User: A tryptophan sits among the helices of this site on LivK, a branched-chain amino acid transport substrate-binding protein from Nostocales. What suits a minibinder here?

Target: MAARSLANYMVRTLQKKNAVVFFNSQSNYSQSLKSEFVSSVSLEGGQVSSEFDLSKPDFSAAKSIEQATKQGAEVLMLAANTETHDKALQVIQINQKKLTLLAGDDVYTAKTLEIGREQTTGMVLAVPWHIKGDFKSDFPQKSRQLWGGDVSWRSALSYDATVALIAALKRNPTRSGVQQALLSSDFSSTGASGTIRFLASGDRNAPVQLVKIVPGSRSRTGYDFEPLR

Starting binder: DDEEKEEILNSIILAANDQGITDPEFAEKLAEALYELLFGEKKVITVTLVLRDGNKEYDIILEKKNGKISIDAEEKKL

Backbone model:
């Protein structure tokens, strides 16, 4: 879902057909995101010219971007996970807004905004949730009242997973009862059970929200994540 | 980062409270366990929490193994 939305945005909205991808070969999440992105770009009529492994000791953001430029790449896709987020930041900073930046949801952090700053402006990320895109729950209102700011998708999904878990325990406090509740159409439609399986398996079948980094004042960094419209 | 972790832990505690779980010790232990299951680096985790609901006690077993999360509950017999 995330990879397909990013590939669709790249090829159909931006009309850019050549990308390179950065990933961590030691992460199931990162490998799945990379593989789905490569496949989705190909299905849209584009090409991923190179795949750069962030886990390699000899990884160099500068050399990778130089190679991407020689290959005619228009897009750098950051399929980094949390452990390789620092290397994704190196790519962002060395790129200096030359090529279009796309990323997965592990790059959605305050640290991306704090360190990458202006070099992140215009970057598009796929996330499972954004506070300004949630029109069906009261969690955005509750979180703003409690913390005064925009919480991340990780907070919202953790809240939903906890609600789902406790509701399942109330129905039938047994292993089969919890599993039946989490697989029911009610829990599947909320996305809570999908969120748990997504983080555990690396597979994701839930809808995503594309967000763009823009200058702003809702965070303390001077930059904000905003839903694409 | 530590600020986002605090937001996540507090969001889990809020969800537990909204669902009627008001024991702060249980809510905090649940939040730490779920945080580690969802976002932690460890590949193998087993956490057992004791949930008290009126006159009944349950062992809630949270497990992560081989990238899979499982959740189980077992009523203690008197």
């Amino acid at each position: 879902m995330a990879a397909r939305s990013l590939a669709n945005y790249m090829v159909r909205t931006l009309q850019k057909k050549n990308a390179v991808v950065f990933f961590n070969s030691q992460s199931n999440y990162s490998q799945s995101l990379k593989s789905e992105f490569v496949s989705s770009v190909s299905l849209e009529g584009g090409q991923v010219s190179s795949e750069f492994d962030l886990s390699k000791p000899d990884f160099s953001a500068a050399k990778s971007i130089e190679q991407a430029t020689k290959q005619g790449a228009e897009v750098l896709m950051l399929a980094a996970n949390t452990e390789t987020h620092d290397k994704a930041l190196q790519v962002i900073q060395i790129n200096q807004k030359k090529l279009t930046l796309l990323a997965g949801d592990d790059v959605y952090t305050a640290k991306t905004l704090e360190i990458g700053r202006e070099q992140t402006t215009g970057m598009v990320l796929a996330v499972p949730w954004h506070i300004k895109g949630d029109f069906k729950s009261d969690f955005p209102q509750k979180s703003r009242q409690l913390w005064g700011g925009d919480v991340s998708w990780r907070s919202a999904l953790s809240y939903d997973a906890t609600v789902a878990l406790i509701a399942a325990l109330k129905r039938n406090p047994t292993r089969s009862g919890v599993q039946q509740a989490l697989l029911s159409s009610d829990f599947s439609s909320t996305g809570a059970s999908g969120t748990i399986r997504f983080l555990a398996s690396g597979d994701r079948n839930a809808p995503v929200q594309l967000v763009k980094i823009v200058p702003g004042s809702r965070s303390r960094t001077g930059y904000d994540f905003e839903p694409l419209r | 980062d530590d600020e986002e972790k605090e937001e996540i832990l507090n969001s889990i505690i809020l969800a537990a409270n909204d669902q009627g779980i008001t024991d702060p010790e249980f809510a905090e232990k649940l939040a730490e366990a779920l945080y580690e299951l969802l976002f932690g680096e460890k590949k193998v985790i087993t956490v057992t929490l004791v949930l008290r609901d009126g006159n009944k006690e349950y062992d809630i077993i949270l497990e992560k193994k081989n990238g899979k999360i499982s959740i189980d509950a077992e009523e203690k017999k008197l």

Reply: The binder lays its first helix along the site, supported by its second helix and two strands. Every structure and binding outcome here is a computer prediction, not a measurement.

User: Say the binder gets E to W at position 4 and I to L at 21. E4 salt-bridges target R154 and hydrogen-bonds to S152; I21 contacts target I166. Gain, loss, or no real change?

Reply: A large predicted loss. L21 keeps its contact, but W4 merely rests against the same partners, and binder E3 loses its bridge to target R220. Lost charge pairing probably contributes.

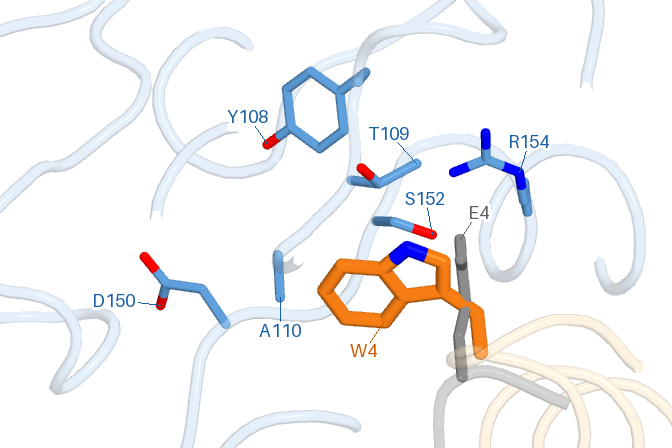
E to W at position 4 near S152 and R154, with the old side chain gray, the new orange and target residues blue. Here and below, any dashes link polar atoms that lie close in one sampled model; a bond that most other predictions lack is treated as absent in the text.

User: Are E to A at position 3, D to T at 18 and E to R at 41 tolerated? E3 bridges target R220, D18 bridges target K142 and hydrogen-bonds to Y159, and loop residue E41 has no steady partner.

Reply: No, predicted affinity falls sharply. A3 loses contact and T18 only grazes its partners. R41 bridges target E83, apparently too little compensation.

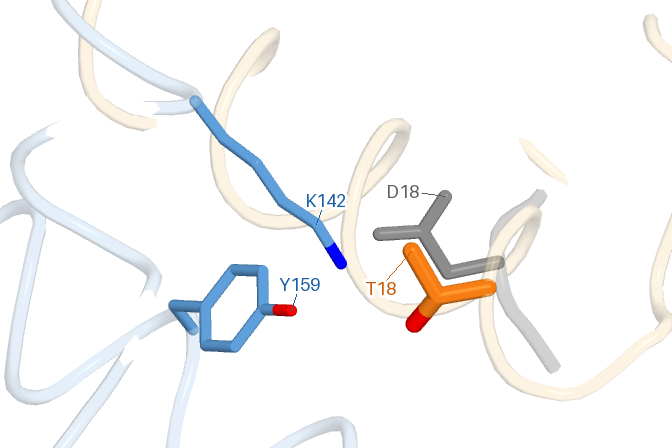
D to T at position 18, beside target K142 and Y159.

User: Does binding go down after S to N at position 11, A to M at 16 and A to G at 73? S11 contacts target F139 and S155, A16 grazes target T162 and I166, and A73 meets target P173.

Reply: Yes, predicted binding drops. N11 keeps its partners and M16 packs more fully, but G73 nearly loses P173. Glycine may loosen that strand, though no replacement is isolated.

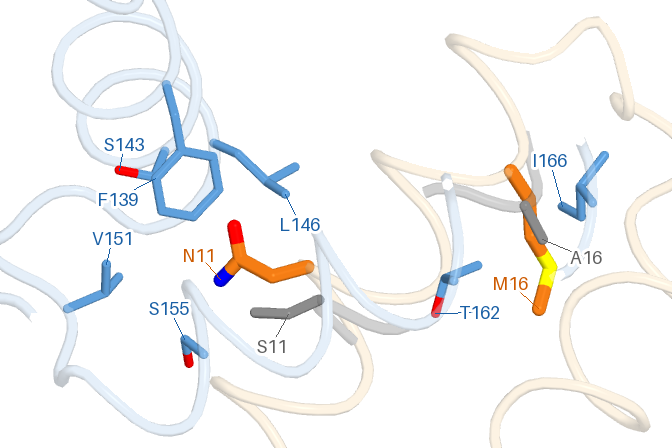
S to N at position 11 and A to M at 16, near target F139, S155, T162 and I166.

User: I need to at least match the running best. Does A to G at position 15 with E to V at 75 clear that bar? A15 contacts target Y159 and T162; E75 brushes target P173.

Reply: Yes, it is predicted to surpass it, and both replacements carry forward. V75 settles against P173, plausibly suiting its nonpolar ring. G15 makes little contact, perhaps making room for binder D18, which now also packs against Y159.

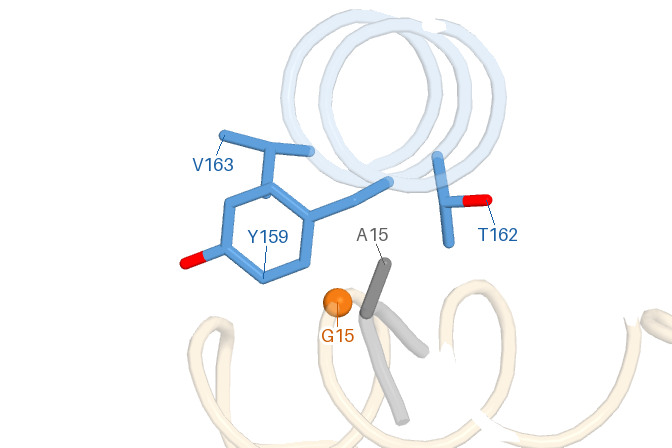
A to G at position 15, facing target Y159, T162 and V163.

User: How would D to L at position 1, A to V at 16 and I to V at 71 change the interaction? D1 has no steady partner, A16 grazes target T162 and I166, and strand residue I71 contacts target L165 and V178.

Reply: They are predicted to strengthen it, and all join the running best. L1 stays free, V71 keeps its partners and V16 meets I166, possibly improving hydrophobic fit. Binder E7 gains hydrogen bonds to target S152 and S155, while binder E4 loses its bond to S152.

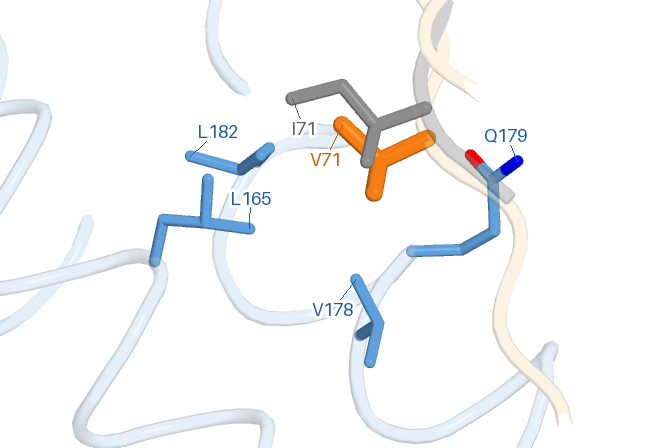
I to V at position 71, beside target L165 and V178.

User: Suppose we introduce I to G at position 8 and D to E at 18. I8 lies against target R154; D18 holds target K142 and Y159. Gain, loss, or neither?

Reply: A large predicted loss. No reliable bound arrangement emerges, so contacts cannot explain it. Glycine might destabilize the helix, and glutamate might be too long.

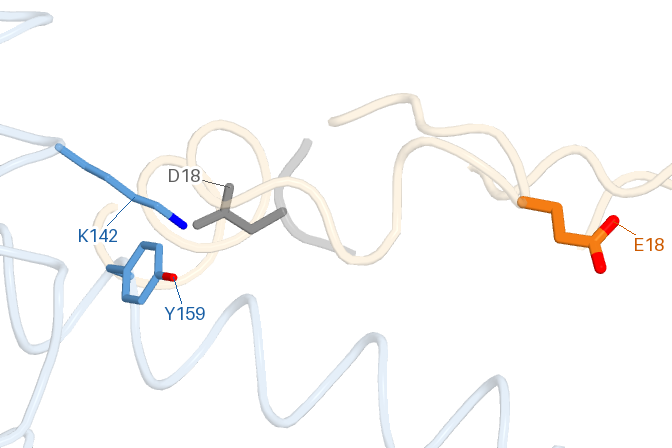
D to E at position 18, overlaid on the earlier pose near target K142 and Y159.

User: Are E to Q at position 7 and L to M at 38 tolerated? E7 contacts target W147 and V151 and hydrogen-bonds to S155 and the S152 backbone; L38, in the second helix, meets target S158.

Reply: Yes, predicted affinity is about unchanged, and the running best stands. M38 keeps S158, while Q7 retains only V151. Binder E4 regains its bond to S152, perhaps compensating.

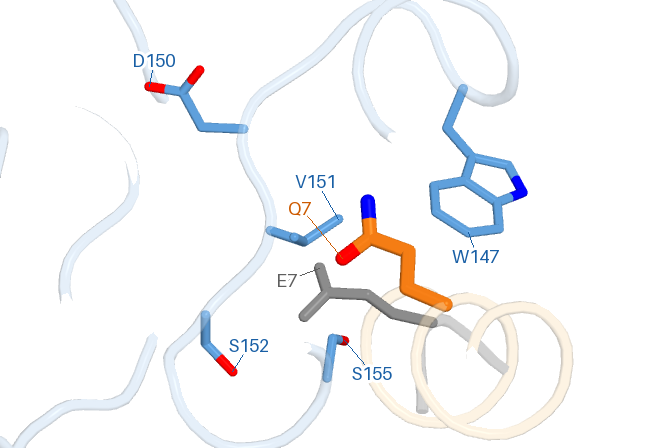
E to Q at position 7, near target W147, V151, S152 and S155.

User: Does binding fall with E to Q at position 4, L to R at 62 and D to G at 72? E4 and D72 bridge target R154 and R175 respectively; L62 brushes target L165.

Reply: Yes, modelled binding falls. Both salt bridges disappear, which likely outweighs a new hydrogen bond from R62 to target T195.

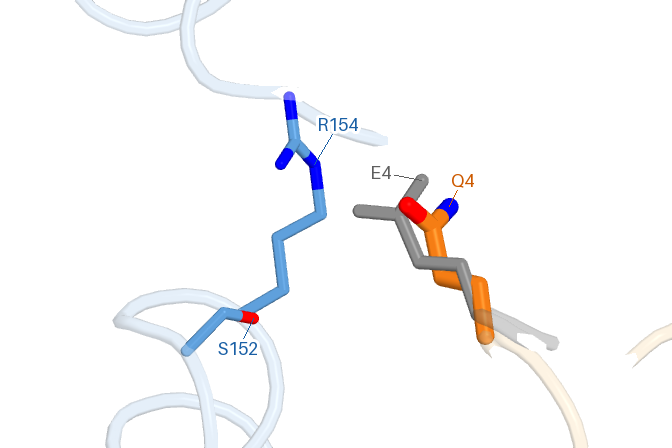
E to Q at position 4, beside target S152 and R154.

User: Does a variant with E to R at position 4, E to K at 7 and L to N at 14 match the running best? E4 pairs with target R154, E7 bonds to target S152 and S155, and L14 nestles among target F139, K142, L146 and Y159.

Reply: No, it is predicted to fall far short. The binder shifts, R4 puts positive charge beside R154, and K7 and N14 scarcely reach the target. Repulsion and lost hydrophobic packing are both plausible causes.

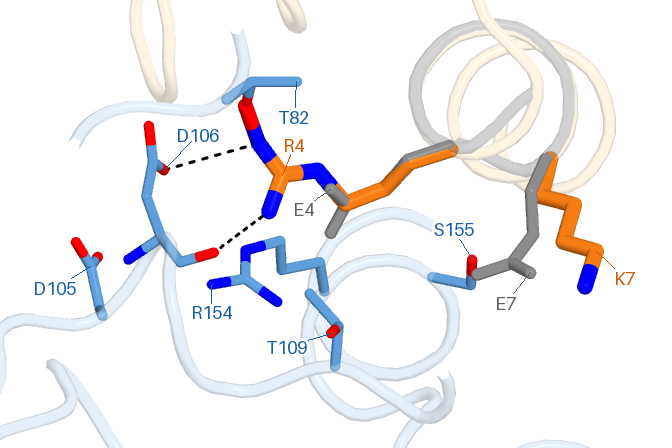
E to K at position 7 and E to R at 4 near target R154 and S155, with the old binder overlaid on the new pose.

User: How would L to K at position 14 and D to Q at 53 affect binding? L14 occupies that largely hydrophobic patch; strand residue D53 grazes target K170.

Reply: They are expected to weaken it greatly. Q53 has no steady contact. K14 touches target L146, W147 and Y159 but leaves F139 and K142, and binder D18 loses its salt bridge. Positive charge probably fits poorly near K142.

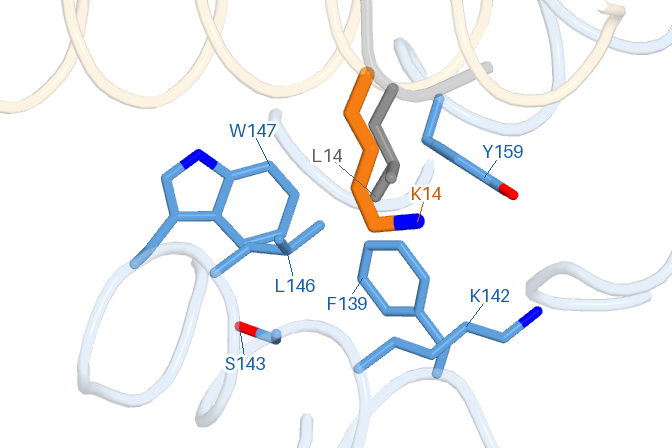
L to K at position 14, among target F139, K142, L146, W147 and Y159.

User: Can the binder tolerate I to V at position 12 and L to I at 14? I12 contacts target S158 and T162; L14 fills the same patch.

Reply: Yes, computed affinity stays about level, leaving the running best in place. V12 only skims its partners, but I14 keeps the patch and adds target S143, suggesting a similar hydrophobic side chain can serve.

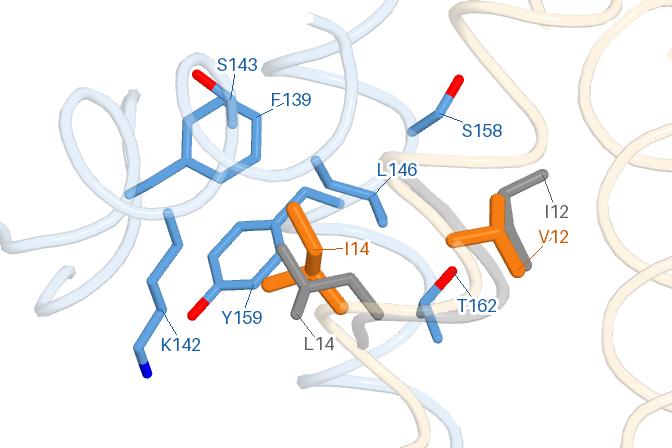
L to I at position 14 and I to V at 12, near target F139, L146, S158 and T162.

User: Does binding decline with E to A at position 7, L to I at 14 and V to Y at 71? E7 bonds to the target serines, L14 fills its patch, and V71 contacts target L165 and V178.

Reply: Yes, it is predicted to decline. A7 keeps only target W147, I14 misses target F139, and Y71 additionally reaches target L182. Since isoleucine is tolerated in the previous variant, tiny alanine or bulky tyrosine seems the likelier cause.

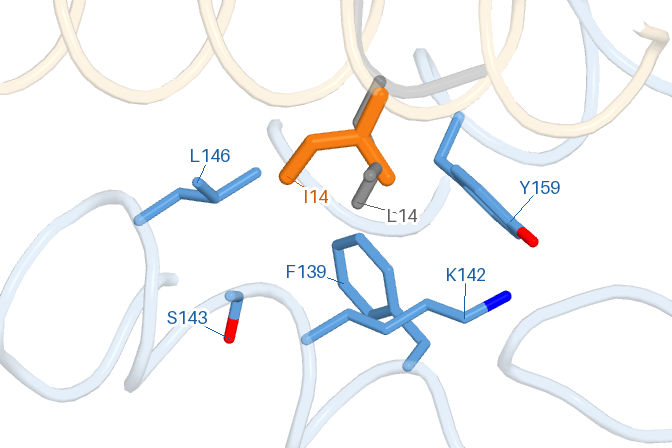
L to I at position 14, among target F139, K142, L146 and Y159.

User: Is E to Y at position 3 with D to S at 18 at least as good as the running best? E3 now only brushes target W147; D18 grips target K142 and Y159.

Reply: No, its predicted binding falls short. Y3 finds no steady partner, and S18, short and neutral, loses the salt bridge and hydrogen bond, the probable cost.

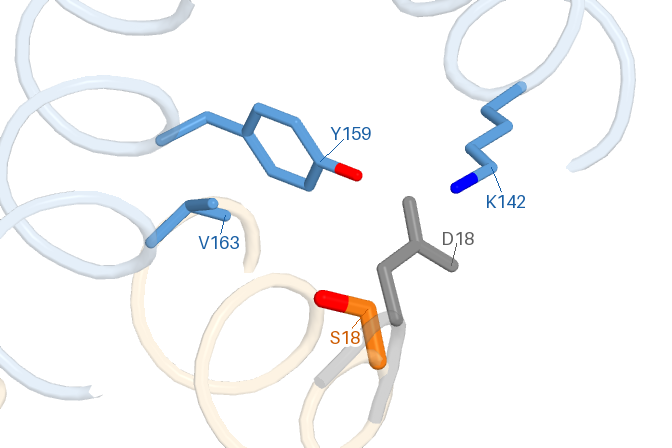
D to S at position 18, near target K142, Y159 and V163.

User: What would E to Q at position 7, Q to K at 19 and Y to I at 58 do to the interaction? E7 bonds to the target serines, Q19 contacts target V163, I166 and K170, and Y58 meets target P173.

Reply: Little change is predicted, so the running best stays. Q7 again retains only target V151. K19 keeps its contacts and adds target A167, and I58 still meets P173. The hydrogen bond to K170 involves backbone, which may explain its survival.

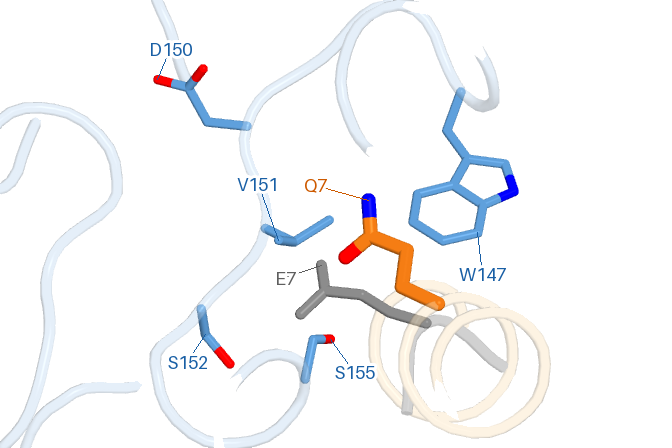
E to Q at position 7, beside target V151, S152 and S155.

User: Say we make V to L at position 16 and I to E at 21. V16 contacts target I166; loop residue I21 skims target I166 and K170. Gain, loss, or no change?

Reply: A large predicted loss. L16 adds target T162, E21 loses contact, and binder V71 leaves target L165. These modest changes hardly explain the drop, though crowding or a charge near I166 might.

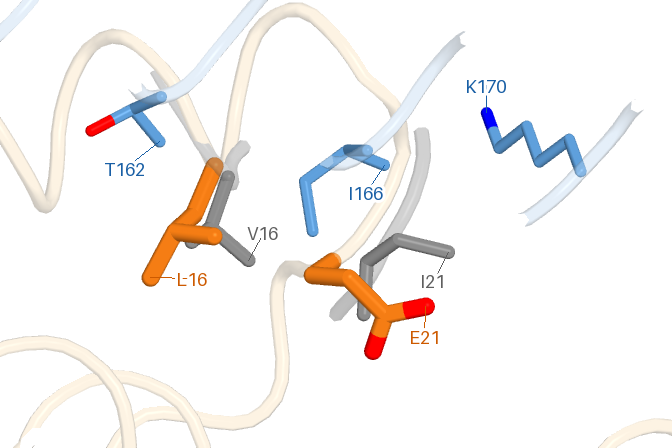
V to L at position 16 and I to E at 21, near target T162, I166 and K170.

User: Which design is best overall, and what does this target want?

Reply: The best predicted binder carries D to L at position 1, A to G at 15, A to V at 16, I to V at 71 and E to V at 75.

Its sequence: LDEEKEEILNSIILGVNDQGITDPEFAEKLAEALYELLFGEKKVITVTLVLRDGNKEYDIILEKKNGKISVDAEVKKL

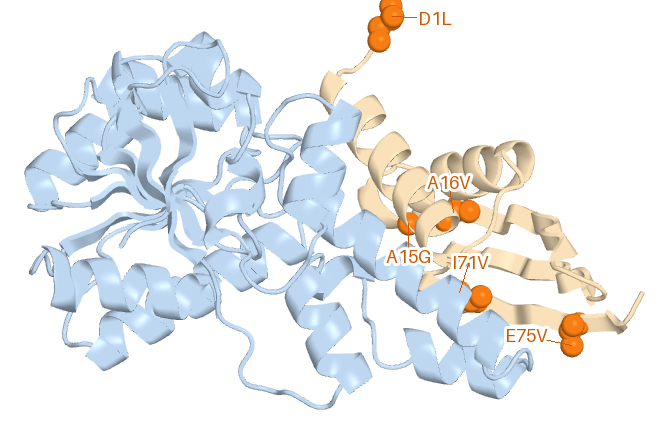
The final complex, with the target pale blue, the binder pale orange and changed side chains as orange spheres.

The predictions favor acidic binder residues E4, D18 and D72 facing target R154, K142 and R175, and leucine or isoleucine at binder position 14 against target L146 and Y159. Binder position 7 accepts glutamate or glutamine, and positions 12, 19, 38 and 58 allow some variation. Compact residues do well together: glycine at binder position 15 and valines at 16, 71 and 75.

They disfavor variants that remove those salt bridges, put polar or charged side chains at binder positions 14 or 21, or place glycine at 8, 72 or 73. Because the replacements come in groups, each position's share remains an inference.